Side-chain changes in a minibinder against the CinA C-terminal domain

The target is the CinA C-terminal domain from Oxalobacteraceae.

Target sequence: MKIVTAESCTAGLIASTLAEPPGCGSWLESAYVTYSEDAKMEALDVSEDTIEQYGLTSEEVACAMAEGALKTAKANLALATTGVAGPSAGDGDVPVGTVCLAWTFKCDNGFRHFSETAHFDGDRNQVRQAATEFALKRVPHYHQKLLTTLTVS

Starting binder sequence: SRRRIAAVLIALMPDFDAFTRVVQEIIRVQDRIRRGDAGLEPRLRRLEAKFDRSSDYILDRWEDAVRQ

Predicted starting complex, target first:
Amino acid sequence: MKIVTAESCTAGLIASTLAEPPGCGSWLESAYVTYSEDAKMEALDVSEDTIEQYGLTSEEVACAMAEGALKTAKANLALATTGVAGPSAGDGDVPVGTVCLAWTFKCDNGFRHFSETAHFDGDRNQVRQAATEFALKRVPHYHQKLLTTLTVS
Amino acid sequence: SRRRIAAVLIALMPDFDAFTRVVQEIIRVQDRIRRGDAGLEPRLRRLEAKFDRSSDYILDRWEDAVRQ
């Protein structure tokens, strides 16, 4: 398994955390930090229509970021984050501490998306750290959910 | 902590890959049964039991490691 990250509010903290243990080079492929709207469109091919329809802090944008990363990187799992770390509120009344996350797997015939919207307390760096921990903690859960889905039929 | 979570994920990567291989074998055996190959139902049952053990092992090891 190879992992790529597509990070907005966490600003590379997921990739940095994954790189701390020895041996990360066997499974961490690359990371994209796309803090601005234009960066999401240019680097990760997120459509302007998706951003306009759902807003920057949405599961739909998180999934699009993850898929864009998988189309560019040689990886099979993408972790994406987009959210409002603060202190200012986000686009459209999105509360501070709101983070949308995606766990997207590249399969033989397309992509399988899992996504959540989470709410974290604290200042901007506490929000970023909590979102990073949450993203990593959910990997075994969504990996198992994917494999269970593949065997049902 | 983030650091411990990352270390546990790295340690579990081979187990994630092994679990994926069990699933791939289940799919192959299911396809053979659908094509009419005989005598594969016992093999499929053994693979499904291995799926359950692999799932339980990963989750138990994950919960133990993140609890510490």

Every structure and effect described here comes from a computational prediction, not from a measurement.

The first design carries V23A in the binder's first helix, where the valine rests against the target's L147 and T151. It is predicted to bind much more tightly than the starting sequence and becomes the current lead. The alanine keeps L147 and gives up T151, while the binder's L59 now reaches the target's P140. A smaller side chain here may let the helices settle closer to the target.

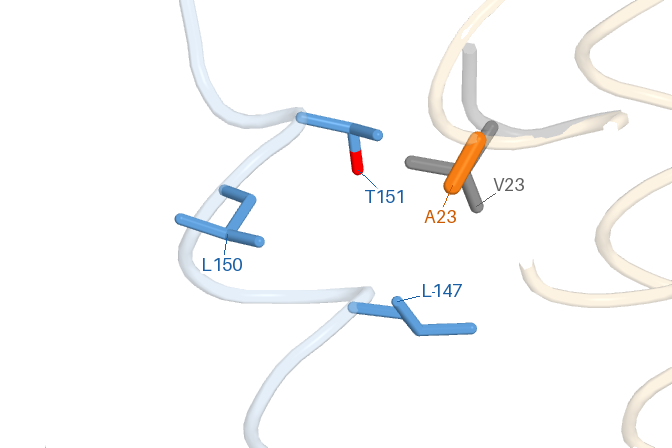
V23A is shown beside target residues L147, L150 and T151, with the old side chain in gray, the new one in orange and the target in blue. The close-ups each come from a single predicted structure, whose polar contacts are dashed; the discussion ignores those that don't recur across predictions.

With A23 carried forward, I27V shortens a side chain one turn further along, which touches the target's L150. Predicted affinity is lower, so the isoleucine stays. Valine only grazes L150 and T151 on the target, suggesting that the extra carbon of isoleucine helps span the gap.

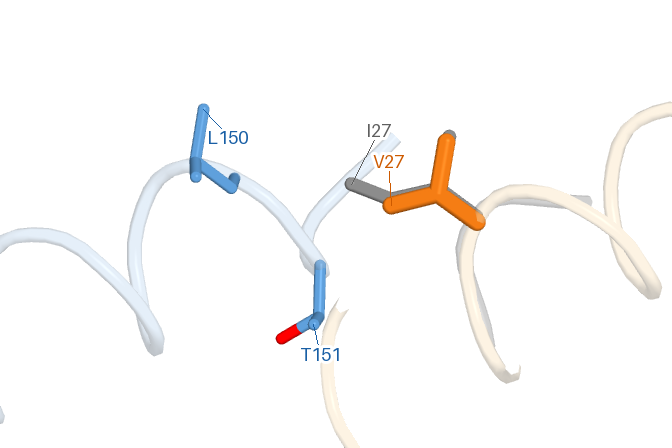
I27V is shown with the target's L150 and T151.

In the second helix, F51Q replaces a ring that lies against the target's L147 and T148. The design comes out far behind the current lead in the prediction. Glutamine forms a hydrogen bond to the target's T151 but loses both contacts of the ring. That polar bond is probably poor compensation for uncovering a largely nonpolar patch.

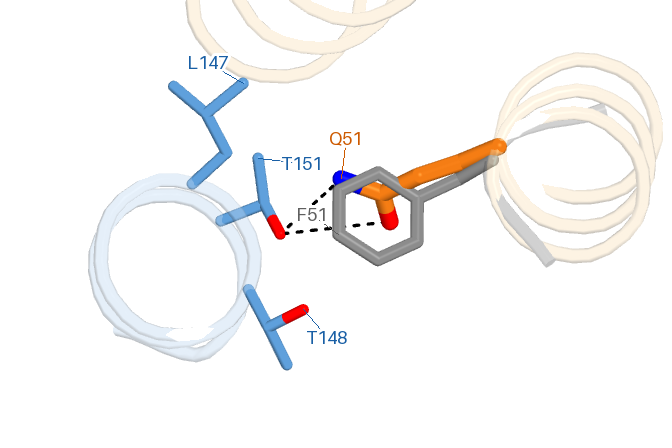
F51Q is shown with the target's L147, T148 and T151.

Near the binder's N-terminus, R2I removes an arginine that hydrogen-bonds to the target's T17 and touches its L13, Q129 and T132. Predicted affinity is about the same, and the mutation is not kept. Isoleucine cannot make the hydrogen bond, but it fits against T17, Q129, T132 and E133 of the target, so close packing seems an adequate substitute.

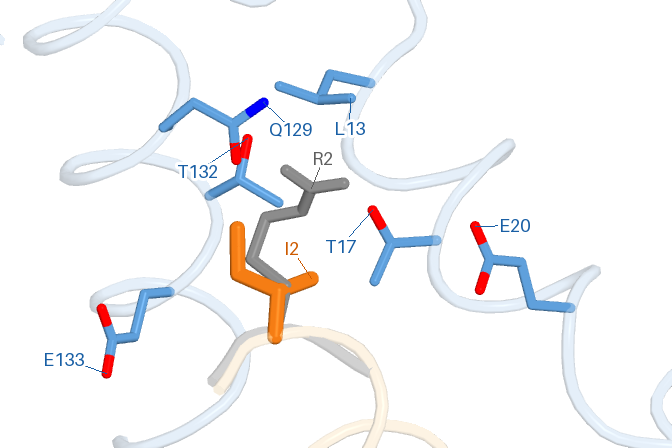
R2I is shown among target residues including T17, Q129, T132 and E133.

L9K changes a first-helix leucine nestled among the target's L136, V139 and P140. The predicted effect is strongly negative. The lysine cannot be placed reliably, so there are no new contacts to interpret. The likely problem is that a charged amine must shed water to enter this hydrophobic site and finds no partner there.

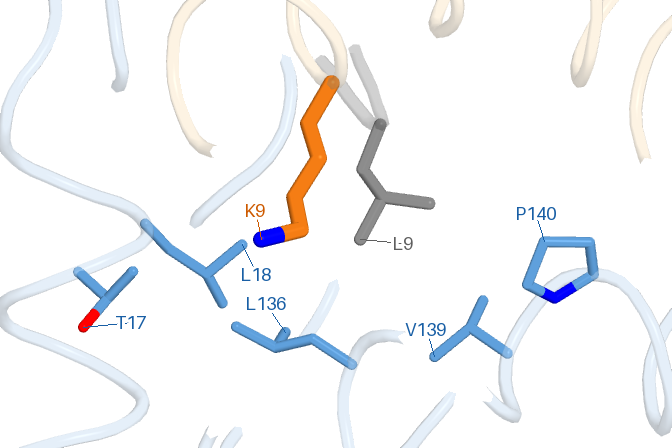
L9K is shown with target residues including L136, V139 and P140.

One turn along, M13W enlarges a residue that contacts the target's M1 and W27. This design comes out level with the current lead in the prediction, and methionine stays. Tryptophan retains both partners, reaches the target's I3 and hydrogen-bonds to the backbone of its M1. Meanwhile the binder's A6 loses the target's T17 and P21, so gains in one place may be offset in another.

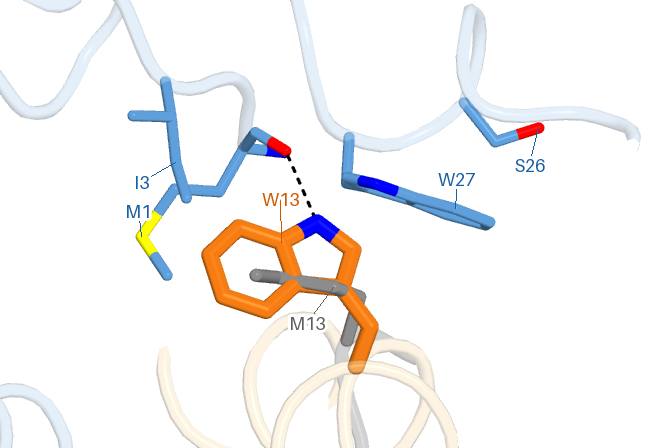
M13W is shown with the target's M1, I3, S26 and W27.

I5M alters an isoleucine early in the first helix that sits against the target's E133, L136 and K137. The predicted effect is neutral, leaving the lead unchanged. Methionine loses L136 but still meets E133 and K137. Another uncharged, greasy side chain can apparently do much the same job.

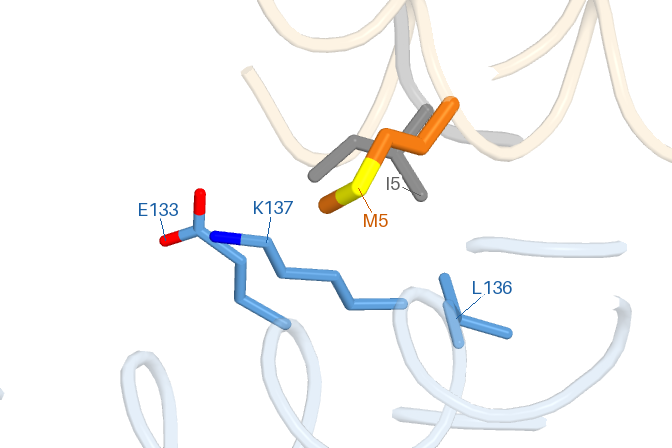
I5M is shown with the target's E133, L136 and K137.

F51V puts a small branched residue in place of the ring covering the target's L147 and T148. The design is predicted to bind much more weakly. Valine makes only glancing contact with the target's L147 and T151, and the binder's F19 loses the target's H143 and Q144. Hydrophobic character alone seems insufficient here without the reach of phenylalanine.

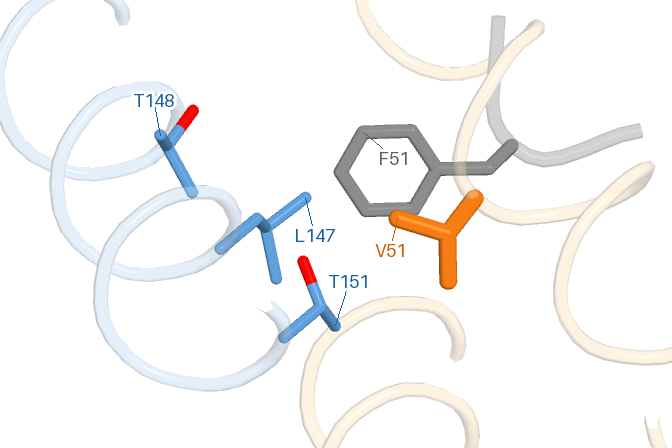
F51V is shown with the target's L147, T148 and T151.

P14V replaces a first-helix proline that leans on the target's W27. Predicted binding hardly changes, and the proline is retained. Valine has no consistent contact with the target, which suggests that touching W27 from this position contributes little.

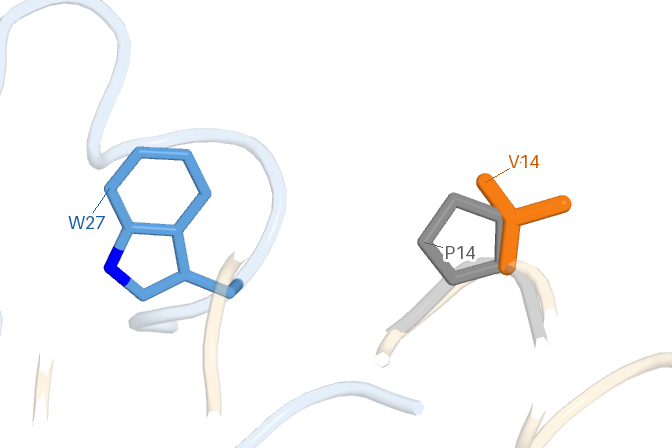
P14V is shown with the target's W27.

I10E introduces an acid into the first helix, where isoleucine meets the target's P21 and W27. In the prediction it ties with the current lead, which stays as it is. Glutamate touches the same target residues. Plausibly the site is open enough for its methylene groups to make contact while the carboxylate remains in water.

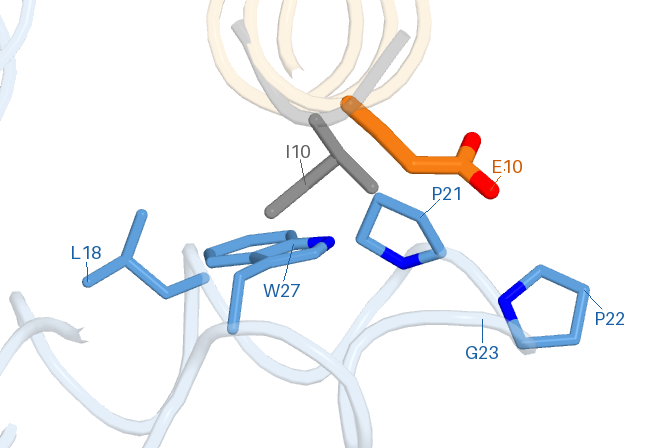
I10E is shown with target residues including P21 and W27.

Late in the second helix, W62M replaces a tryptophan that lies on the target's K137 and P140 and hydrogen-bonds to the K137 backbone. Predicted affinity is higher, making V23A+W62M the current lead. Methionine gives up the hydrogen bond but stays against both residues. The binder's I58 now reaches the target's P140, and its V66 reaches K137, so the slimmer, more flexible side chain may allow more of this helix to approach.

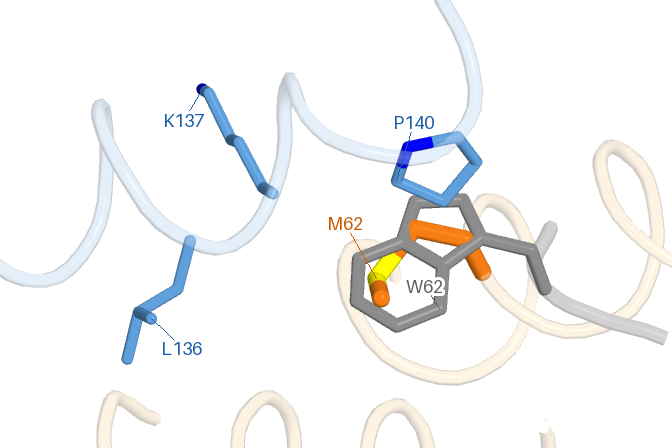
W62M is shown with the target's L136, K137 and P140.

On that background, I5D puts aspartate where isoleucine contacts the target's E133, L136 and K137. Predicted affinity is far lower. Of those partners the aspartate keeps only E133, bringing negative charges close together, and the binder's L9 also loses the target's L136. Since methionine is tolerated here without touching L136, charge repulsion and the loss of nonpolar bulk are the likelier causes.

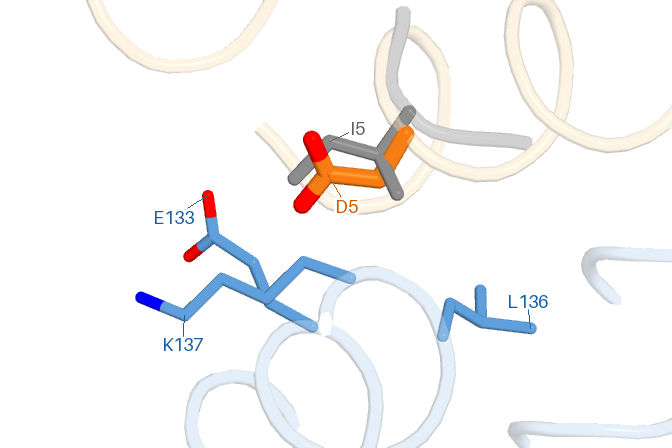
I5D is shown with the target's E133, L136 and K137.

A6L adds bulk at a first-helix alanine that touches the target's T17. The design is predicted to bind about as tightly as the current lead and is not carried forward. Leucine extends across the target's T17, L18 and P21, while the binder's L9 slips off the target's P140. There seems to be room for a larger residue, but no net benefit from filling it.

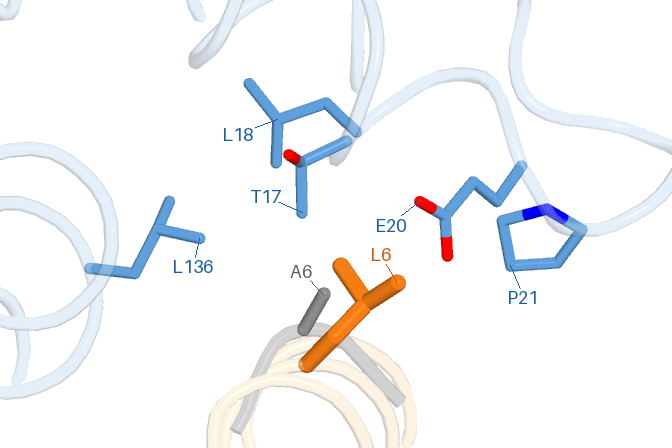
A6L is shown with target residues including T17, L18 and P21.

S55Y places a large aromatic residue in the second helix, where serine just brushes the target's Q144. The prediction puts it far behind. Tyrosine lies against the target's H143 and Q144, hydrogen-bonding to H143 and to the Q144 backbone, but the binder's F19 loses those same residues. The tyrosine probably displaces a neighbour that already fits well, a reminder to check what each new contact costs.

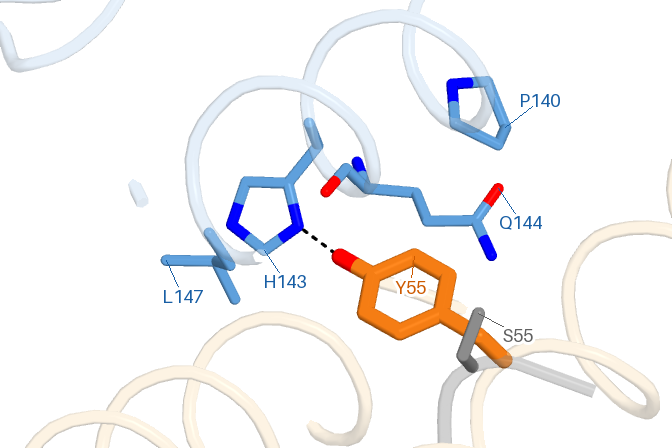
S55Y is shown with the target's P140, H143, Q144 and L147.

F51H exchanges the phenyl ring over the target's L147 and T148 for an imidazole. The predicted effect is large and negative. Histidine only skims the target's L147 and T151. It is aromatic, but presumably too small and polar to cover this patch as phenylalanine does.

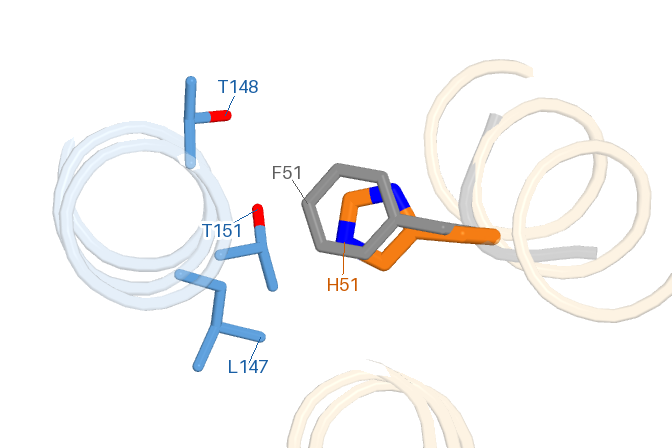
F51H is shown with the target's L147, T148 and T151.

F51I tries an aliphatic side chain in place of the same ring and its contacts with the target's L147 and T148. This design is predicted to bind far more weakly than the current lead. Isoleucine scarcely reaches the target's Q144 and L147. Further away, the binder's L9 and M13 lose the target's P140 and W27, respectively. The broad, nonpolar face of phenylalanine may help seat the whole binder.

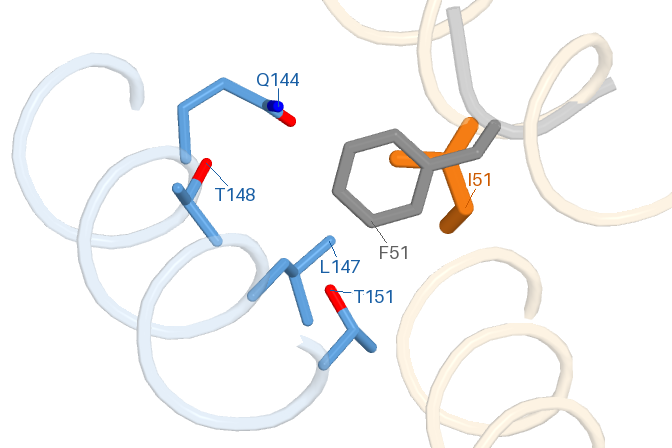
F51I is shown with the target's Q144, L147, T148 and T151.

At the start of the first helix, R3A removes an arginine that lies against the target's E20 and forms a salt bridge with it. Predicted affinity is essentially unchanged, and arginine stays. Alanine is left with only a faint contact to E20. The salt bridge is probably worth little, as is common when water competes for both charges.

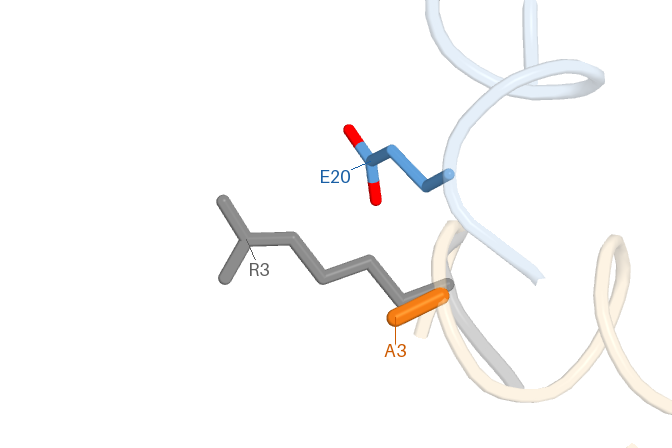
R3A is shown with the target's E20.

I27V is now made on the V23A+W62M background, where this first-helix isoleucine touches the target's L150 and T151. The design comes out even with the current lead in the prediction and is not adopted. Valine loses L150 but holds on to T151. That firmer contact might explain why the mutation is tolerated here, although it lowers predicted affinity with V23A alone.

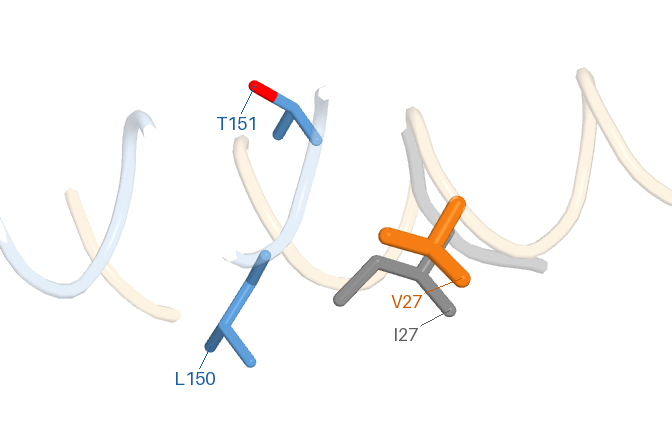
I27V is shown with the target's L150 and T151.

The best design overall is V23A+W62M, which is predicted to bind much more tightly than the starting binder and has a confidently modelled interface.

Final binder sequence: SRRRIAAVLIALMPDFDAFTRVAQEIIRVQDRIRRGDAGLEPRLRRLEAKFDRSSDYILDRMEDAVRQ

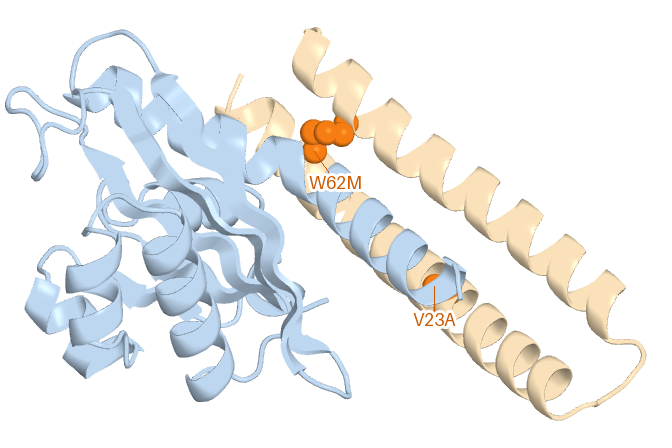
The whole final complex is shown with the target in pale blue, the binder in pale orange and the mutated side chains A23 and M62 as orange spheres.

For this target, the predictions favor a binder that lays well-fitted nonpolar side chains along the helical surface from L136 to T151. The clearest requirements are at binder positions 51 and 9. Position 51 wants phenylalanine over the target's L147 and T148, with glutamine, valine, histidine and isoleucine all far behind. Position 9 suits leucine among the target's L136, V139 and P140, and position 5 suits an uncharged residue such as isoleucine or methionine. The binder's F16, F19 and T20 also gather around the target's H143, though none is varied here.

Less bulk is favored at binder positions 23 and 62, with alanine against the target's L147 and methionine against its K137 and P140. Isoleucine is the safer choice at binder position 27, while positions 2, 3, 6, 10, 13 and 14 each tolerate the substitution tried. The predictions argue against a charge in the hydrophobic site around position 9, an acid at position 5 beside the target's E133, and a bulky residue at position 55 that competes with the binder's own F19.